Target, a DUF424 family protein from Archaea: MSKQKEMYIKEHNLDSGLMVAVCDTELVGKCFVDGELKLEITEGFYKGEEVTEREVIASLKLATIANLVGKRAIKCAVDNNFIADANVIFVDGVPHAQMVKF

Starting design, a 76-residue minibinder: MEELVERIVKDMKYLLEEGALKIKNPEEAIKRLEKNLRKALKDYFKGKKDVKIEFKLSDKTERVIVNGKVELKEVN

Co-folded model of the target and the binder:
């Protein structure tokens, strides 16, 4: 099976805690525009370790902040109750959501 | 409460600067976020439950949904 690592995860250690950026691998380096909204998916923020869905879930459990872009990243987060589906935005058909927990 | 608000605002400012979502007036969005966050957390610190805050940010609308029954519905 060849589909294990379909997302990047990059951990950012902020003064406030662990922030996790999750992005579908094919989106890195792309830019999407939809009216006044824009998604710029930079390598510096999103290109980290290639991971499986299980690894994403584990990291999201530890994070105090999450930033997620892409259909697979968002589905993973919604299916596991990190993000409510109603809070996902779409820019040119690309889903994005963010959360903070305490 | 002040420490938590300051932490979240700092983190959201970082996300607007470095994250994928680019909006027209990030400074105004952060001010609205802080105001709405303070409002939501007042109920939390009065004995409400755990809070998970989810963000739906744009120049037109900011919505913070709190997992644990406190919800920001509007940006104002």
């Amino acid at each position: 099976m060849s589909k294990q690592k379909e997302m990047y995860i990059k951990e950012h250690n902020l003064d406030s805690g662990l922030m996790v950026a999750v992005c579908d691998t094919e989106l890195v380096g792309k830019c999407f525009v939809d009216g006044e909204l824009k998604l710029e998916i930079t390598e510096g923020f999103y290109k980290g370790e290639e991971v499986t869905e299980r690894e994403v879930i584990a990291s999201l459990k530890l994070a105090t902040i999450a930033n997620l872009v892409g259909k697979r990243a968002i589905k993973c987060a919604v299916d596991n109750n990190f993000i409510a589906d109603a809070n996902v935005i779409f820019v040119d058909g690309v889903p994005h959501a963010q959360m903070v927990k305490f | 409460m002040e420490e938590l608000v300051e932490r979240i605002v700092k983190d959201m400012k970082y996300l607007l600067e470095e994250g994928a979502l680019k909006i027209k007036n990030p400074e105004e969005a952060i001010k609205r976020l802080e105001k709405n966050l303070r409002k939501a957390l007042k109920d939390y610190f009065k004995g409400k439950k755990d809070v998970k805050i989810e963000f739906k940010l744009s120049d037109k609308t900011e919505r913070v949904i709190v997992n644990g029954k406190v919800e920001l519905k509007e940006v104002n």

The site was mostly sheet, with nonpolar target residues such as Met19, Leu39, Ile65, Ile89 and Val100, flanked by helical Phe45 and Tyr46 and the terminal Phe102. All structures and binding outcomes here were computed, not measured. Swaps always refer to the binder, and the parent is the best design up to that point.

The first design was I53V/F55L. Both old strand residues made backbone hydrogen bonds, Ile53 to target Val100 and Phe55 to target Gln98. It came out about level in the prediction, so the parent stayed. Neither new residue held a steady contact, but the binder shifted and its Lys69 paired with Val100, perhaps compensating.

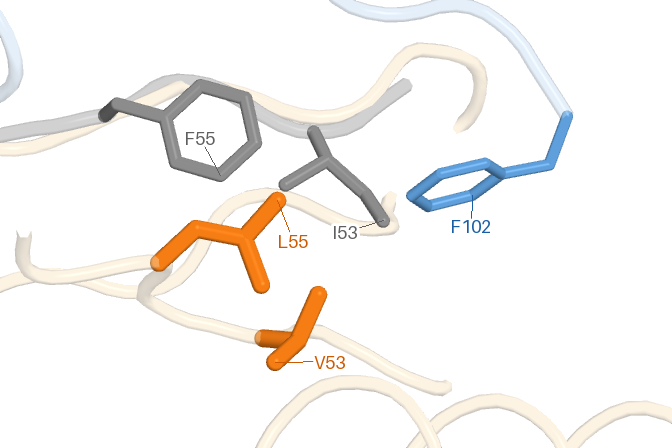
I53V/F55L near target Phe102, with old side chains gray, new ones orange and target residues blue. Each close-up shows one of several predicted models, with close polar atoms joined by dashes; the text counts only contacts that most of the models share.

In D11N/A20S, Asp11 had hydrogen-bonded to target Ser16, while Ala20 had packed against target Leu39 and Tyr46 and bonded to the Glu40 backbone. The pair was predicted to weaken binding. Asn11 kept its contacts, but Ser20 left Leu39 and the binder's Ile53 lost its strand pairing, either of which may have mattered.

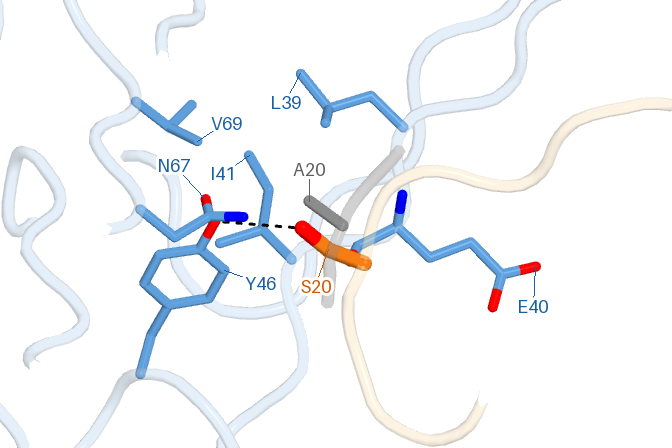
A20S with target Leu39, Glu40 and Tyr46.

L21V/I53A shortened Leu21, which lay against target Leu39, Ile89 and His96, and Ile53, which touched target Phe102. This was inferior by the score. No reliable pose emerged, possibly because two nonpolar contacts were trimmed at once.

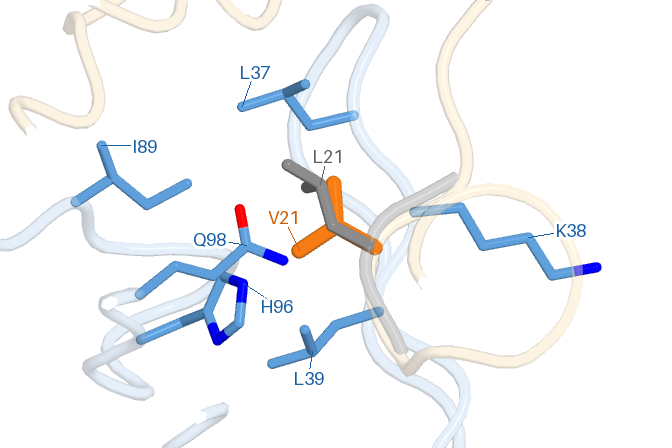
L21V with target Leu39, Ile89 and His96.

Next came V51Q/L57P/R63Y/I65L. Val51 had rested on target Phe102 and Ile65 on target Asn87, while Leu57 and Arg63 only grazed the surface. Predicted binding was about unchanged, and the parent was kept. In a shifted pose, Leu65 reached Phe102 as Gln51 let go, which looked like an even trade.

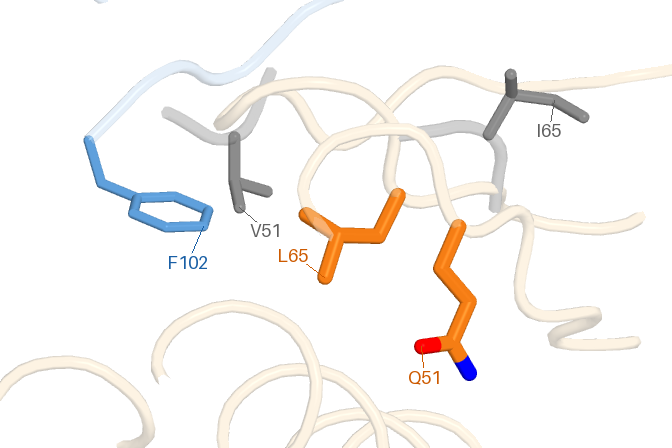
V51Q and I65L near target Phe102.

A20W/I65L changed the alanine beside target Leu39 and Tyr46, plus the isoleucine on target Asn87. It was predicted to bind worse. The complex could not be modelled with confidence. Since Leu65 had just been tolerated, the likelier cause was tryptophan crowding a loop that lay backbone to backbone with the target.

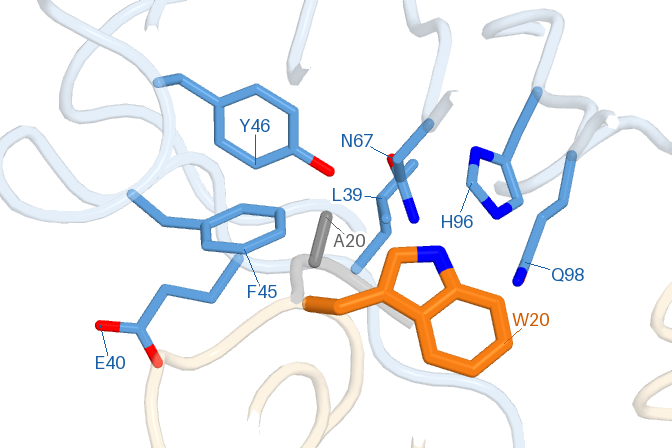
A20W with target Leu39, Glu40, Phe45 and Tyr46.

E18L/A20G/K52G/R63K replaced Glu18 on target Phe45, Ala20 by target Tyr46, Lys52 on target Asn81 and Lys101, and the peripheral Arg63. The prediction was roughly a tie, leaving the parent in place. Leu18 still touched Phe45, Gly52 lost contact and Lys63 bonded to target Asn87. Gly20 kept both backbone hydrogen bonds, suggesting that these mattered more than alanine's methyl group.

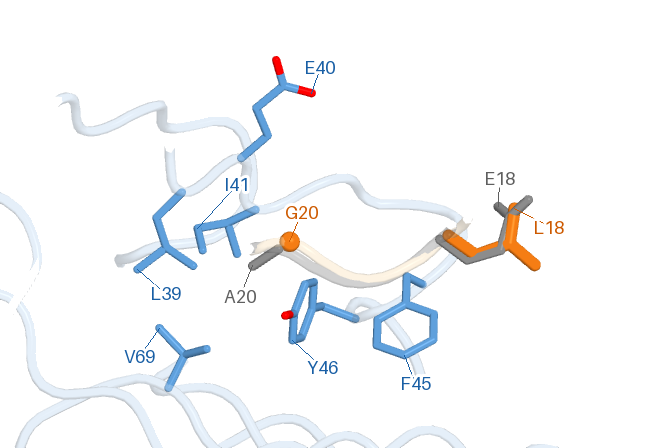
E18L and A20G with target Glu40, Phe45 and Tyr46.

E71L/E74Q removed two glutamates from the third strand, neither in steady contact with the target. It came out ahead in the prediction and became the parent. The new residues made no steady contact either, though the binder shifted to put its Met1 and Val5 on target Phe102. Shedding negative charge may have helped, but the contacts gave no direct explanation.

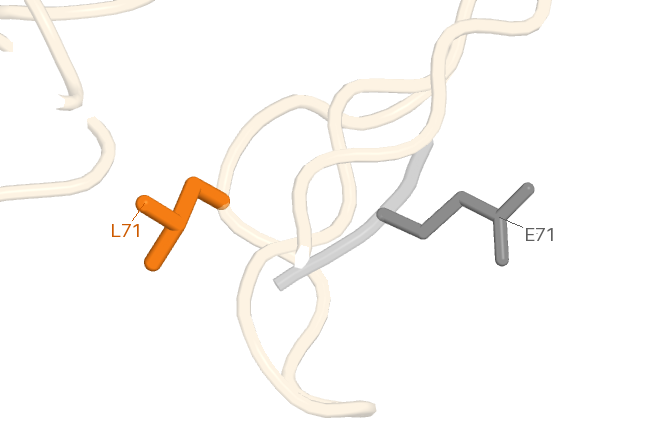
E71L, with no target residue close enough to draw.

In M12Y/K39I/K69M/L71F, Met12 had packed on target Val100 and Lys39 on target Ile83 and Ala84, while the other two had no lasting partner. The design was far inferior by the score. With no trustworthy pose, the loss could not be assigned to any one swap.

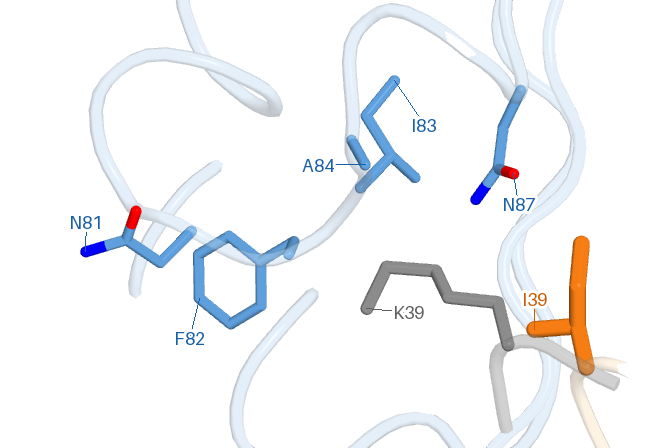
K39I with target Ile83, Ala84 and Asn87.

M12S/N36Y changed that methionine along with Asn36, which hydrogen-bonded to target Asn87. It fell far behind in the prediction. No convincing complex formed, perhaps because serine withdrew nonpolar bulk while tyrosine disrupted a close polar contact.

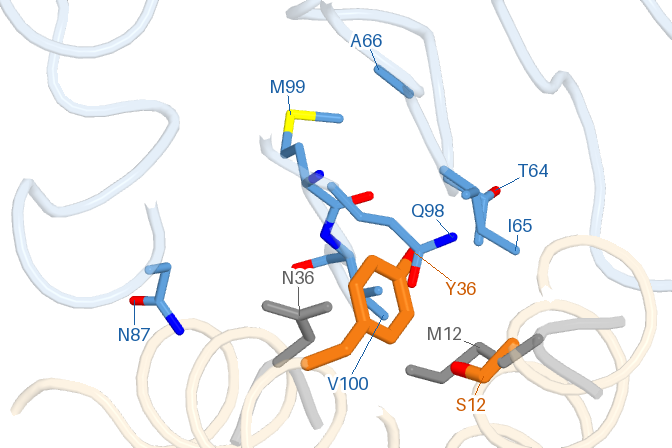
M12S/N36Y with target Asn87, Gln98 and Val100.

V5Y/I8Q/M12I/K39W altered Val5 and Ile8, both on target Phe102, together with Met12 on target Val100 and Lys39 on target Ile83. It was predicted to bind much worse, and its placement was uncertain. All three designs replacing Met12 had fared badly, hinting that its long, flexible chain suited the spot, although none changed it alone.

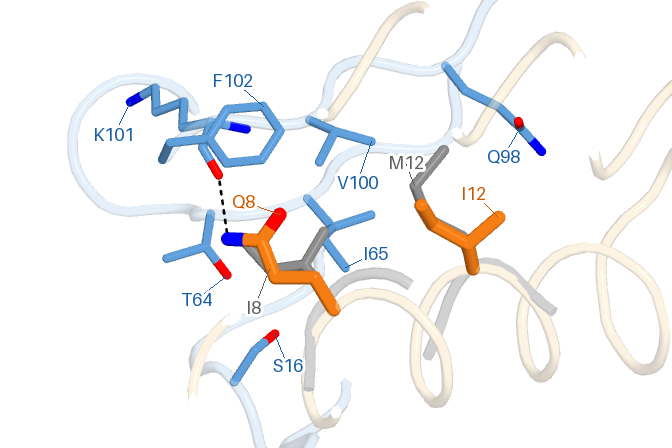
I8Q and M12I with target Ser16, Val100 and Phe102.

T61V/V66E involved two second-strand residues with no steady target contact. This design was superior by the score and was carried forward. The pose moved, Val61 packed against target Leu37 and Ile89, and Glu66 hydrogen-bonded to target Asn87. Trading threonine's hydroxyl for a methyl plausibly suited that greasy patch, though either swap could have contributed.

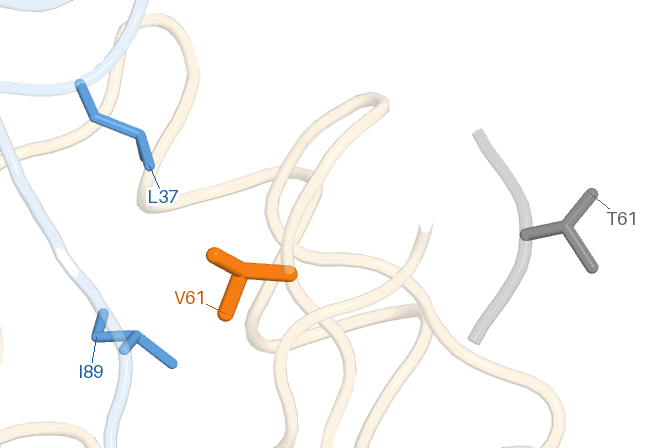
T61V with target Leu37 and Ile89.

Then came I8V/E18N/K24P/K69M. Ile8 had touched target Phe102, Glu18 target Phe45, and Lys24 just brushed target Glu36. Lys69 lay along target Met99 and Lys101 and bonded to the Phe82 backbone. The set was predicted to strengthen binding greatly and became the parent. Val8 and Asn18 kept their partners, Pro24 settled on Glu36, and Met69 kept the packing without the bond. Removing a positive charge beside Lys101 and stiffening the loop with proline were plausible reasons, but neither was isolated.

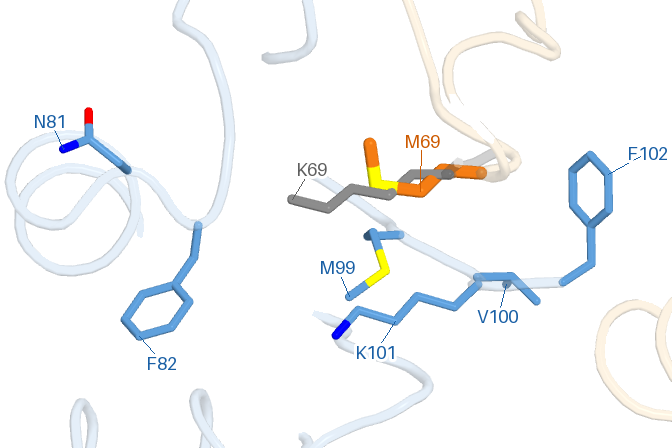
K69M with target Phe82, Met99 and Lys101.

L15W/D59H replaced Leu15, seated on target Met19 and Ile65, and Asp59, whose backbone bonded to target Glu36 despite their like charges. It was predicted to weaken binding sharply. Trp15 reached further, to target Gln98, Met99 and Val100, but His59 lost contact and the binder's Ala20 lost its bond to target Tyr46. The large ring may have displaced the nearby loop.

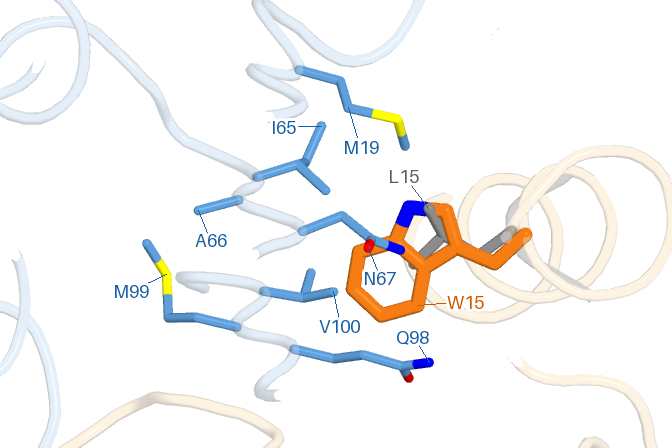
L15W with target Met19, Ile65 and Val100.

In R7Q/L37Q, Arg7 had rested on target Ser16 and the binder's Leu37 on target Phe102. The result trailed far behind in the prediction. Gln7 stayed on Ser16, but Gln37 left Phe102, and the first helix lost contact with target His12 and Met19. A polar amide was probably a poor partner for the aromatic ring.

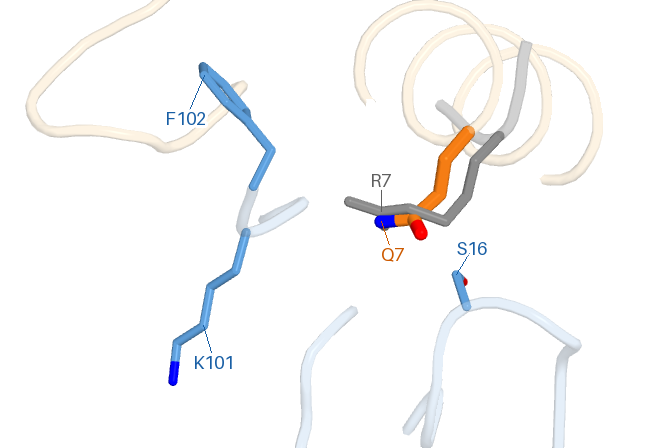
R7Q with target Ser16, Lys101 and Phe102.

L4T/L15F changed Leu4 on target Phe102 and Leu15 on target Met19 and Ile65. By the score it was much inferior. Thr4 still touched Phe102 and Phe15 spread across more of the sheet, yet, as with tryptophan, the binder's Ile23 lost target Leu37 and its own Leu37 lost Phe102. An aromatic at 15 seemed to gain local contact at the expense of the wider fit.

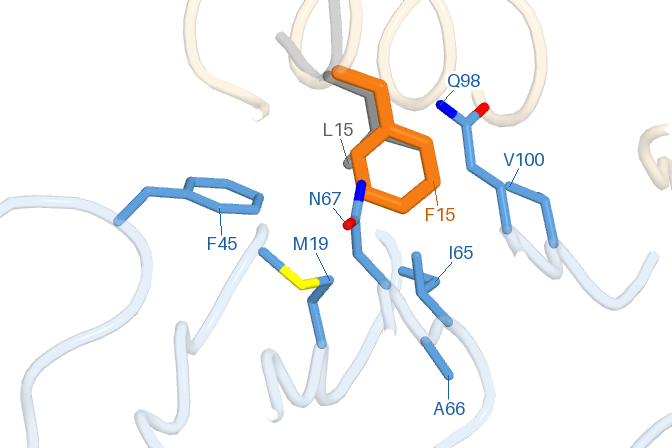
L15F with target Met19, Phe45, Ile65 and Gln98.

L41Q/D59S/L71I/L72R altered Leu41 on target Phe102, Asp59 by target Glu36, Leu71 on target Asn87 and Met99, and Leu72 on target Ile89 and Gln98. Predicted binding was far worse. No dependable pose was found, plausibly because polar or charged groups replaced two leucines facing nonpolar surface.

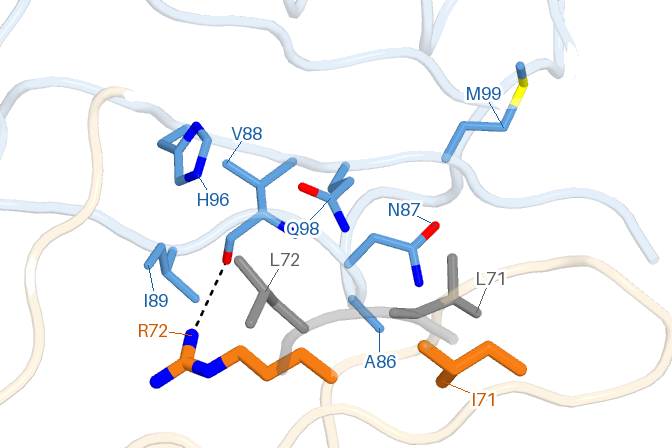
L71I and L72R with target Asn87, Ile89, Gln98 and Met99.

A20S/G68W revisited the alanine beside target Tyr46 and replaced Gly68, whose backbone bonded to that of target Phe102. It came out far behind in the prediction. Ser20 largely kept alanine's contacts, whereas Trp68 lost the backbone bond and leaned on target Val100 in a shifted pose. The turn may have needed glycine, although serine had also appeared in an earlier losing design.

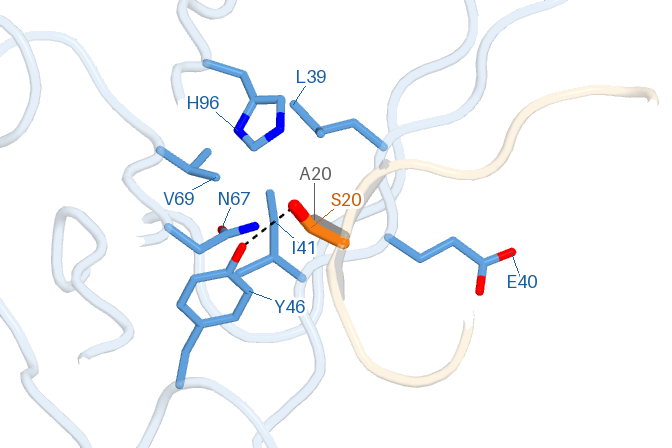
A20S with target Leu39, Glu40 and Tyr46.

In Y44R/M69L, Tyr44 had packed on target Phe102 and Met69 on target Met99 and Lys101. The score was about the same, so the parent stood. Arg44 kept the packing and added a bond to the Phe102 backbone, and Leu69 kept methionine's partners, so both positions appeared to have some latitude.

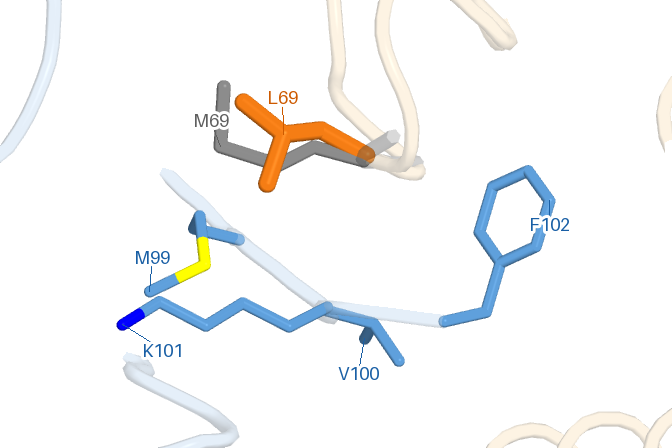
M69L with target Met99 and Lys101.

The best design overall carried I8V/E18N/K24P/T61V/V66E/K69M/E71L/E74Q. It was predicted to bind far better than the start, with a confidently modelled interface.

Its sequence: MEELVERVVKDMKYLLENGALKIPNPEEAIKRLEKNLRKALKDYFKGKKDVKIEFKLSDKVERVIENGMVLLKQVN

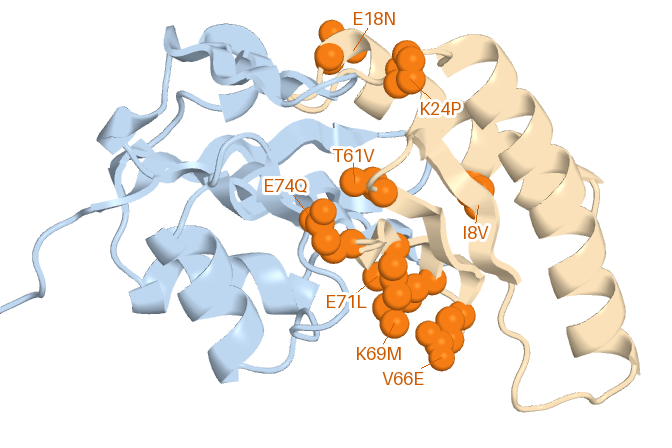
The final complex, with the target pale blue, the binder pale orange and side chains that differ from the start as orange spheres.

The predictions favored a binder that paired backbones at both ends of the site: Ala20 and Lys22 with target Glu40 and Lys38, and Gly68 and Val70 with target Phe102 and Val100. They favored a small residue at 20, and glycine at 68 over tryptophan.

Between those anchors, they favored mostly aliphatic side chains: Leu15 on target Met19 and Ile65, Leu21 on Leu39, Val61 and Leu72 on Ile89, and Leu71 with methionine or leucine at 69 on Met99. The binder's Leu4, Val8, Leu37 and Leu41 surrounded target Phe102. Polar contacts lined the rim, with the binder's Lys10, Asp11, Tyr14 and Lys60 meeting target Asp15, Ser16, His12 and Asp34, respectively.

The predictions argued against aromatics at 15 or 20, polar replacements for the leucines at 4, 37, 41 and 72, and replacing Met12. Since swaps always came in groups, each of these single-position preferences remained an inference.